# A two-helix minibinder against a pyocin knob domain

A tryptophan on a loop is the most distinctive residue of the site examined here, on a pyocin knob domain-containing protein from *Phocaeicola coprophilus*. The site also takes in helical residues and several strands. The binder is a 63-residue minibinder with two helices joined by an acidic loop. All structures and binding effects described here are computed, and none comes from an experiment.

Target sequence: MGGLIGRVSSSNNGWVDKDLDFFHRYVITSDTDFNVITKPGMYNLYATKSTNNSPGYDYGLLVVFSSGGQILQIAADVLSQRYCLRTRRDNEVWTSWKGIALT

Starting binder sequence: SEEEKERLKMILKWLKIIKKMVEQLMEEAEEEEEDEDDEEGLEFLEKVHAILGKLIKKIKERQ

Computed backbone of the complex, before any changes:
Amino acid sequence: MGGLIGRVSSSNNGWVDKDLDFFHRYVITSDTDFNVITKPGMYNLYATKSTNNSPGYDYGLLVVFSSGGQILQIAADVLSQRYCLRTRRDNEVWTSWKGIALT
Amino acid sequence: SEEEKERLKMILKWLKIIKKMVEQLMEEAEEEEEDEDDEEGLEFLEKVHAILGKLIKKIKERQ
Repeated sequence: MGGLIGRVSSSNNGWVDKDLDFFHRYVITSDTDFNVITKPGMYNLYATKSTNNSPGYDYGLLVVFSSGGQILQIAADVLSQRYCLRTRRDNEVWTSWKGIALT
Repeated sequence: SEEEKERLKMILKWLKIIKKMVEQLMEEAEEEEEDEDDEEGLEFLEKVHAILGKLIKKIKERQ
């Protein structure tokens, strides 16, 4: 039988099937830096108003997309129902957060 | 599994909202497109839009 070696390398809250890896929901708290959140997926924002490089949203959702070295972060603030985004290109720094108005 | 179904419903709602946001950004980029750097941004947004469509379809198939 051997040990459960693969079990040590996995997390119950991180296991999703391959097609749904995007829907892994991490919780981002005040000790996280938004600049290092580059893995595609959905993230819960918890007490992140003053988190490093935060859009100033305290509770809500962050969605991250990545392709070809480009990254898009979209943040939604549940309390004010506002939305913003920013991008990072290869060999460049993050853009400023840009607010989005839905029409 | 009821908890999973409710989670999927919420994800679907947010993905539709996000897809609409990306469509609006693509329209804005097309209106401002006289800069070669904007072509790379539009291509990226098109890839994001396609991913959103695929994710929405997969979630609907599991409901």

Each step changes the binder and compares the result with the parent sequence, meaning the best design so far. A variant becomes the parent only if it is predicted to bind better.

## The two binder helices

Step 1 changes Lys20 to Ala in the first helix, and Phe44 to Leu and Arg62 to Trp in the second. Given these changes, the model expects diminished binding. Neither the starting design nor the variant can be placed reliably on the target, so no contact explains the result.

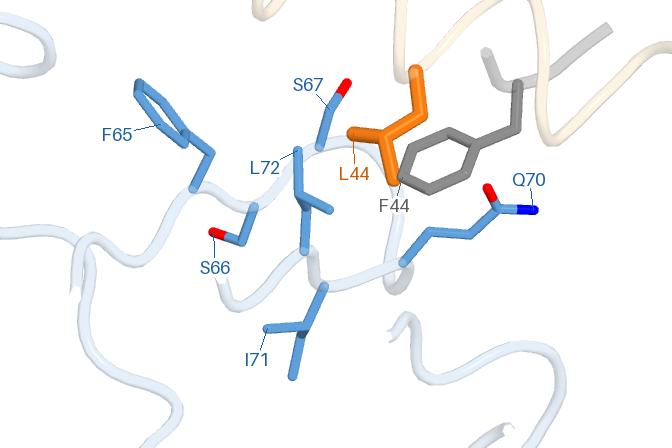
Phe44 to Leu, with the old side chain in gray, the new one in orange, and target residues including Phe65, Gln70 and Leu72 in blue. In every panel, a dashed line is a polar contact in that particular model; the description keeps to bonds found in a majority of the models.

Step 2 changes Lys47 to Thr in the second helix, and predicted affinity roughly matches that of the parent sequence. Trading a long, positive side chain for a short, neutral one leaves the binder's placement unresolved.

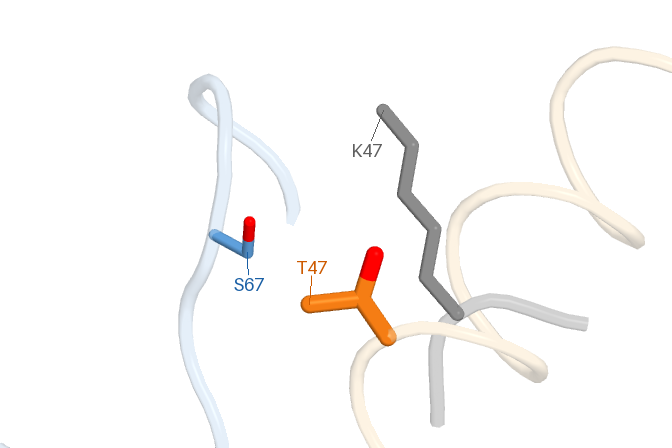
Lys47 to Thr, with target Ser67.

In step 3, owing to the change of Phe44 to Ser, the modelled complex weakens. Serine removes a large nonpolar surface, which may matter, although the binding geometry is too uncertain to show how.

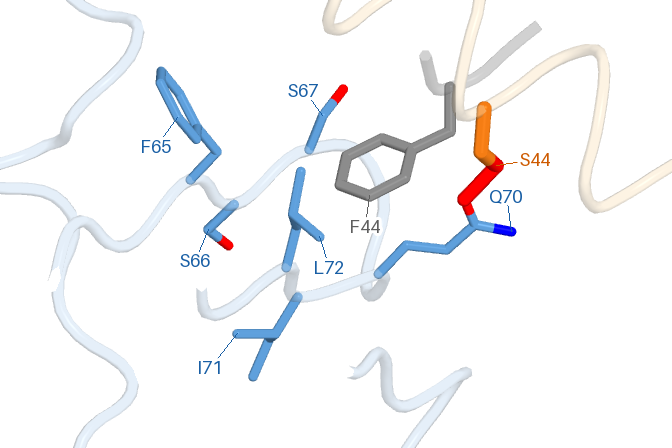
Phe44 to Ser, with target Phe65, Ser66, Ser67, Gln70, Ile71 and Leu72.

For step 4, Trp14 to Phe in the first helix, predicted binding is about steady. The position stays aromatic with a smaller ring, and neither version has dependable contacts.

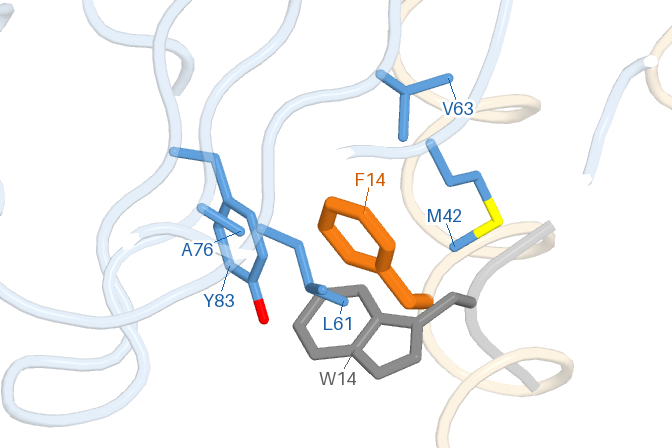
Trp14 to Phe, with target Met42, Leu61, Val63, Ala76 and Tyr83.

Step 5 combines Ile11 to Phe and Ile18 to Val in the first helix with Phe44 to His. Given this set, binding is expected to decline. The changes add bulk, remove bulk and add polarity, respectively, but their effects cannot be separated, and the binder still has no settled position.

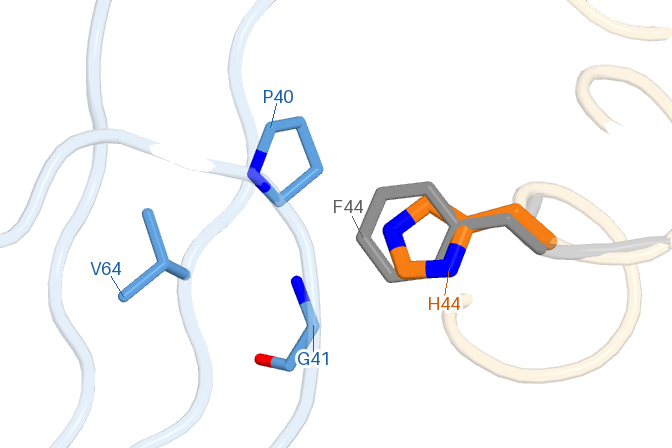
Phe44 to His, with the old binder laid onto the new pose and target Pro40, Gly41 and Val64 drawn.

Step 6 changes Leu15 to Phe in the first helix, and computed affinity stays close to the parent's. The larger hydrophobic side chain does not establish a clear binding mode.

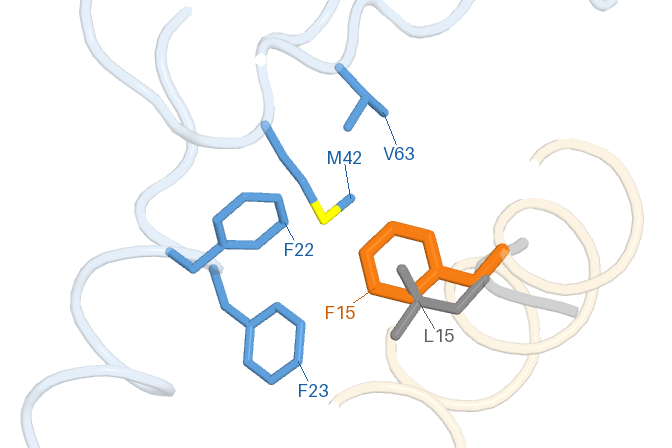
Leu15 to Phe, with target Phe22, Phe23, Met42 and Val63.

With Lys58 to Arg in the second helix, step 7, the modelled complex holds about as before. The positive charge is conserved, and the placement remains uncertain.

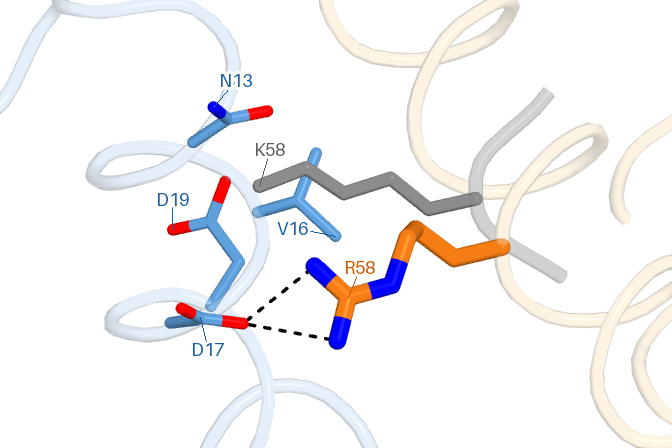
Lys58 to Arg, with target Asn13, Val16, Asp17 and Asp19.

For step 8, which joins Gln24 to Tyr in the first helix with Glu40 to Ser and Arg62 to Leu in the second, predicted binding is lower. Two charges go and a ring arrives, but there are no trustworthy contacts to interpret. The starting design remains the parent.

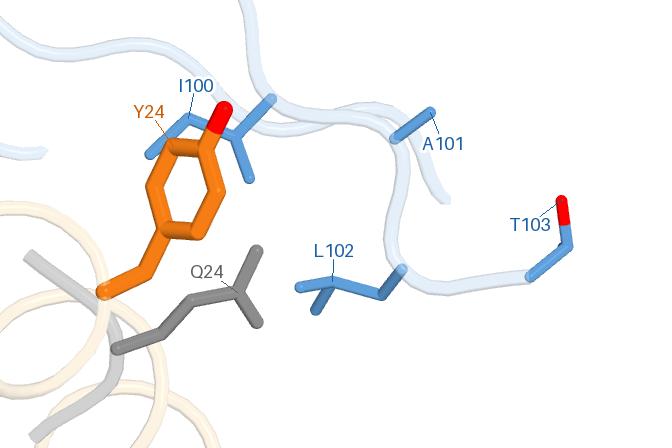
Gln24 to Tyr, with target Ile100, Ala101, Leu102 and Thr103.

## The target's strands and adjoining loops

Step 9 changes Leu25 to Phe in the first helix. Given this change, the model expects improved binding. The binder now takes a well-defined position, with Phe25 resting against Leu85 on a target strand. The broad ring plausibly covers this nonpolar patch better than leucine can, helping to fix the binder's orientation. Phe25 is carried forward.

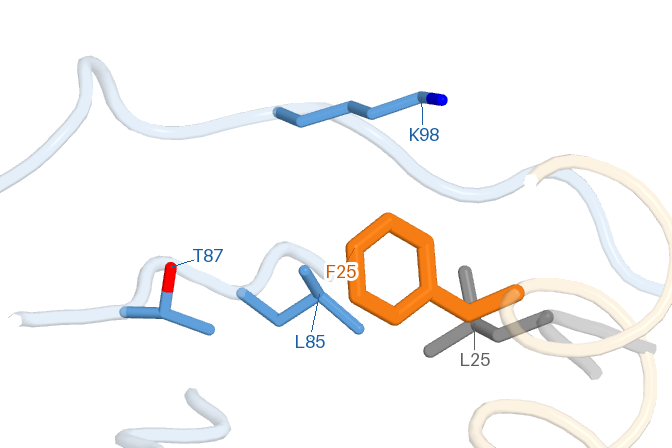
Leu25 to Phe, with target Leu85, Thr87 and Lys98.

Step 10 brings together Leu15 to Ile, Phe25 to Tyr and Phe44 to Tyr, and predicted affinity falls below the parent's. In the parent, Leu15 meets target Phe23, Phe25 meets target Leu85, and Phe44 lies across target Ser66, Ser67, Gln70, Ile71 and Leu72. The variant alters the shape of the first side chain, adds a hydroxyl to the other two, and loses its defined placement. This step alone cannot say which change is responsible.

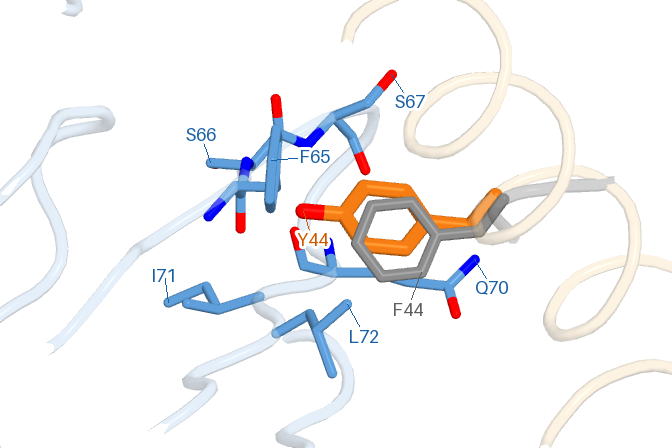
Phe44 to Tyr, with the variant laid onto the earlier design's pose near target Ser66, Ser67, Gln70, Ile71 and Leu72.

In step 11, owing to Phe44 to Tyr alone, the modelled complex weakens. The binder again cannot be placed with confidence, so this change is sufficient for a loss. The hydroxyl may be crowded, or buried without a partner, where phenylalanine fits against the target's strands. Together with the serine result, this suggests a need for both the size and the nonpolar character of phenylalanine.

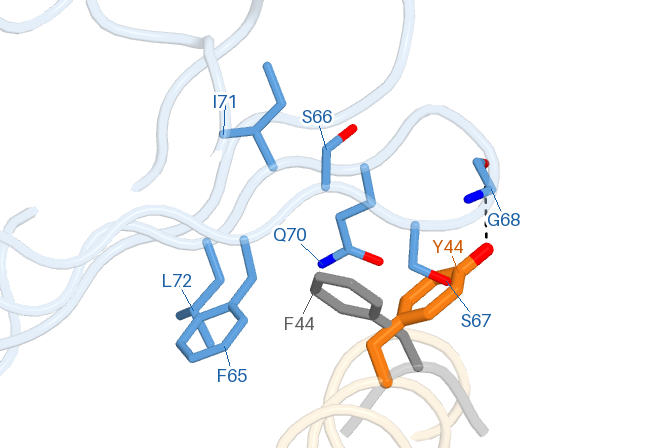
Phe44 to Tyr, with target Phe65, Ser66, Ser67, Gly68, Gln70, Ile71 and Leu72.

For step 12, Glu40 to Leu, predicted binding is lower. Glu40, early in the second helix, has a backbone hydrogen bond with target Gln70, whereas the variant has no reliable pose. Leucine retains a backbone, so that bond does not readily explain the loss. An acidic side chain may help stabilize the start of the helix, and Glu40 stays.

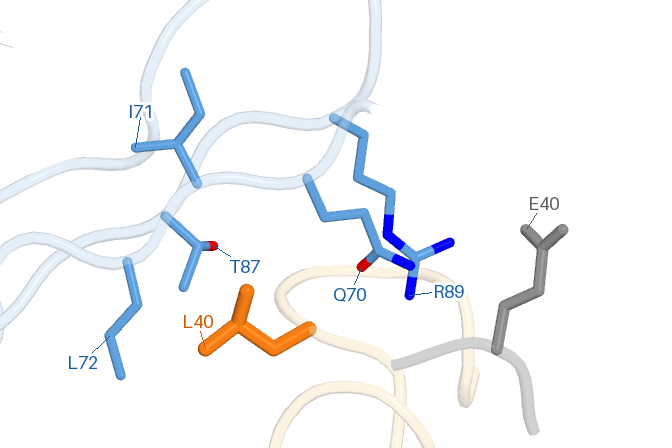
Glu40 to Leu, with the variant laid onto the earlier design's pose near target Gln70, Leu72, Thr87 and Arg89.

Step 13 changes Gln24 to Ile. Given this change, the model expects greatly improved binding. Glutamine forms a hydrogen bond to the backbone of target Ala101, while isoleucine nestles against the flanking Ile100 and Leu102. Covering these nonpolar side chains is probably worth more than a hydrogen bond for which water can compete. The gain comes even though binder Trp14 loses contact with target Tyr83, and binder Met21 with target Leu102. Ile24 joins Phe25 in the parent sequence.

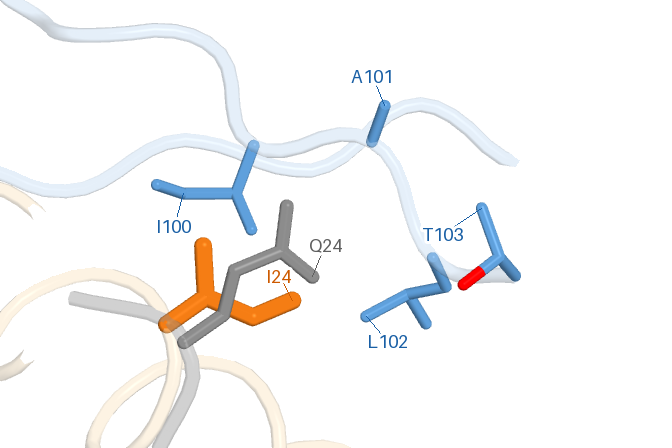
Gln24 to Ile, with target Ile100, Ala101, Leu102 and Thr103.

## The aromatic and charged residues around target Trp15

Step 14 changes Arg7 to Glu, early in the first helix, and predicted affinity decreases relative to the parent. Arginine lies against the target's loop tryptophan, Trp15. Glutamate leaves it and forms a salt bridge with target Arg25, while the distant bridge between binder Asp38 and target Arg89 disappears. The new charge pair apparently fails to repay these losses.

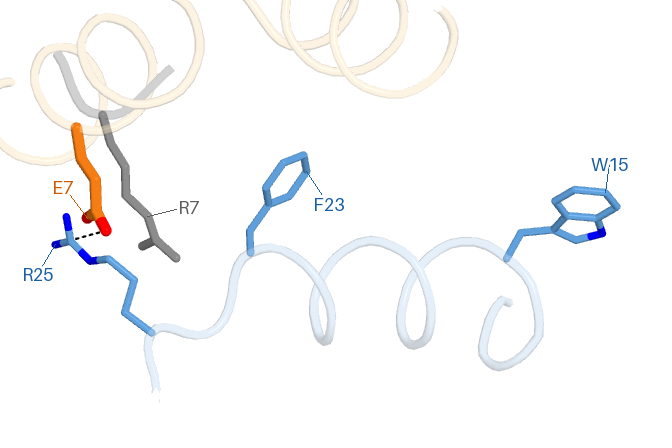
Arg7 to Glu, with target Trp15, Phe23 and Arg25.

In step 15, owing to Arg7 to Tyr, the modelled complex weakens. Tyrosine keeps the contact with target Trp15, and binder Lys58 gains a salt bridge with target Asp17, but binder Ile11 and Ile59 both part from target Phe23. Touching the tryptophan is therefore not enough. Both replacements disturb contacts elsewhere, suggesting that Arg7, which is retained, better suits the seating of the whole binder.

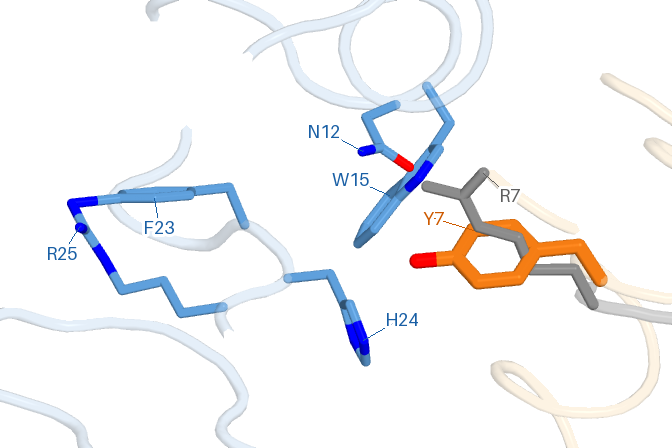
Arg7 to Tyr, with target Asn12, Trp15, Phe23, His24 and Arg25.

For step 16, which combines Lys20 to Arg with Ile51 to Trp and Lys54 to Arg in the second helix, predicted binding is higher. Position 20 keeps its contact with target Leu102, and position 54 has no persistent partner before or after. Ile51 touches target Phe65, whereas tryptophan also reaches target Phe22 and hydrogen-bonds to target Asp19. Binder Ile18 gains contact with Phe65 as well. The added aromatic surface could help, but no change is isolated, and all three are carried forward.

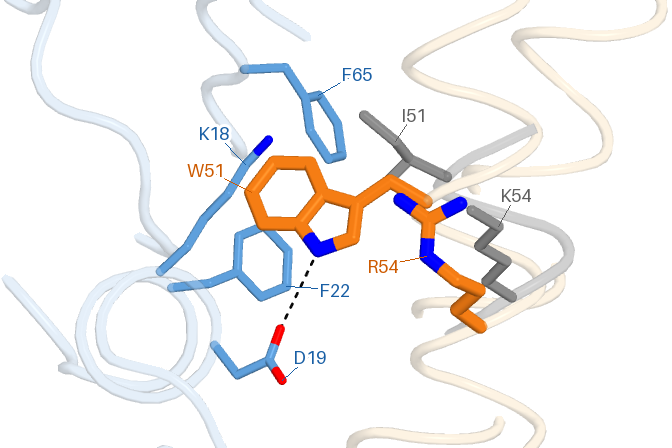
Ile51 to Trp and Lys54 to Arg, with target Lys18, Asp19, Phe22 and Phe65.

Step 17 changes Trp51 to Glu. Given this change, the model expects improved binding. Glutamate still touches target Phe65, but gives up Phe22 and the hydrogen bond, and sits near the like charge of target Asp19. Binder Ile18 also loses Phe65. In exchange, binder Arg54 forms a salt bridge with Asp19, though close to the positive target Lys18, and binder Ile59 reaches target Trp15. The local contacts alone do not explain the gain. Removing the bulky ring may let the second helix settle more favorably, and Glu51 is kept.

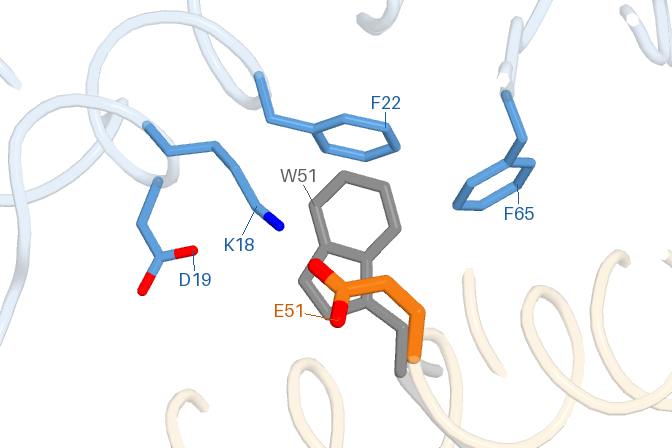
Trp51 to Glu, with target Lys18, Asp19, Phe22 and Phe65.

Step 18 changes Trp14 to Phe, and predicted affinity decreases relative to the parent. Tryptophan spans target Leu61, Ala76 and Val78, while phenylalanine reaches only Leu61, probably leaving part of this nonpolar patch uncovered. The same change is roughly neutral in step 4, perhaps because ring size matters only once the binder is seated.

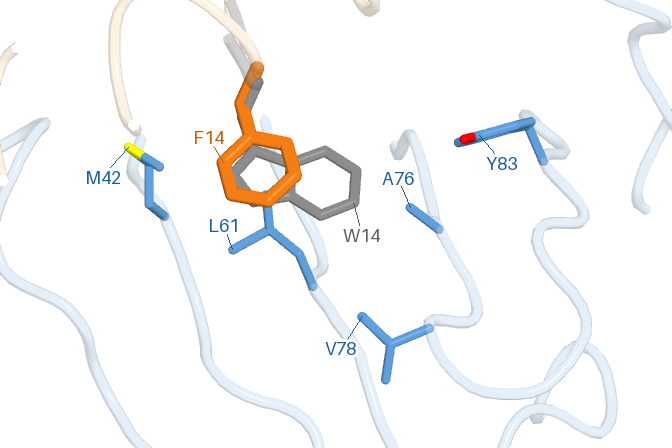
Trp14 to Phe, with target Met42, Leu61, Ala76, Val78 and Tyr83.

## The interface as a whole

The best design comes from step 17 and differs from the start by Lys20 to Arg, Gln24 to Ile, Leu25 to Phe, Ile51 to Glu and Lys54 to Arg. It is predicted to bind far better than the starting design, with a confidently modelled interface.

Final binder sequence: SEEEKERLKMILKWLKIIKRMVEIFMEEAEEEEEDEDDEEGLEFLEKVHAELGRLIKKIKERQ

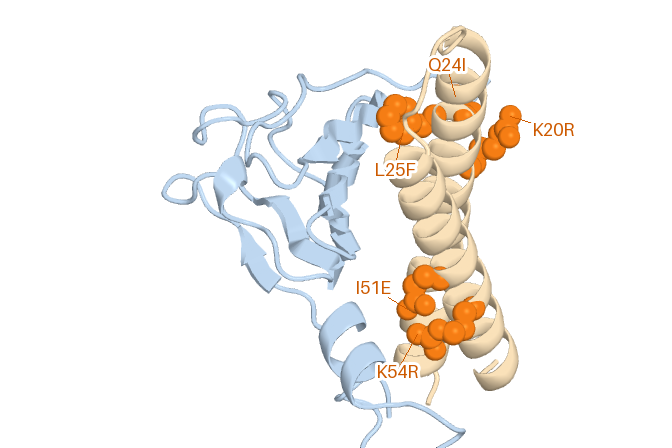
The whole final complex, with the target in pale blue, the binder in pale orange, and side chains that differ from the start as orange spheres.

The predictions favor a broad hydrophobic face with well-matched side chains. Single changes support tryptophan at binder position 14 over target Leu61, Ala76 and Val78, isoleucine at 24 against Ile100 and Leu102, phenylalanine at 25 against Leu85, and phenylalanine at 44 beside Ile71 and Leu72.

The rest of that face is supported mainly by the modelled structure. Binder Ile11, Leu15, Leu55 and Ile59 gather around target Phe23, binder Val48 and Leu52 meet target Phe65, and binder Ile17, Ile18 and Met21 cover the strands bearing target Ile74 and Tyr83. Charged residues complete the interface: binder Glu28 pairs with target Lys98, Asp38 with target Arg89, and Arg54 and Lys58 with target Asp19. Binder Lys58, Ile59 and Arg62 lie against target Trp15.

The predictions also favor keeping Arg7 and Glu40, and prefer glutamate to tryptophan at 51, for less certain reasons. They argue against serine or tyrosine at 44, a smaller ring at 14, leucine at 40, and glutamate or tyrosine at 7, where a new salt bridge comes at the expense of established contacts.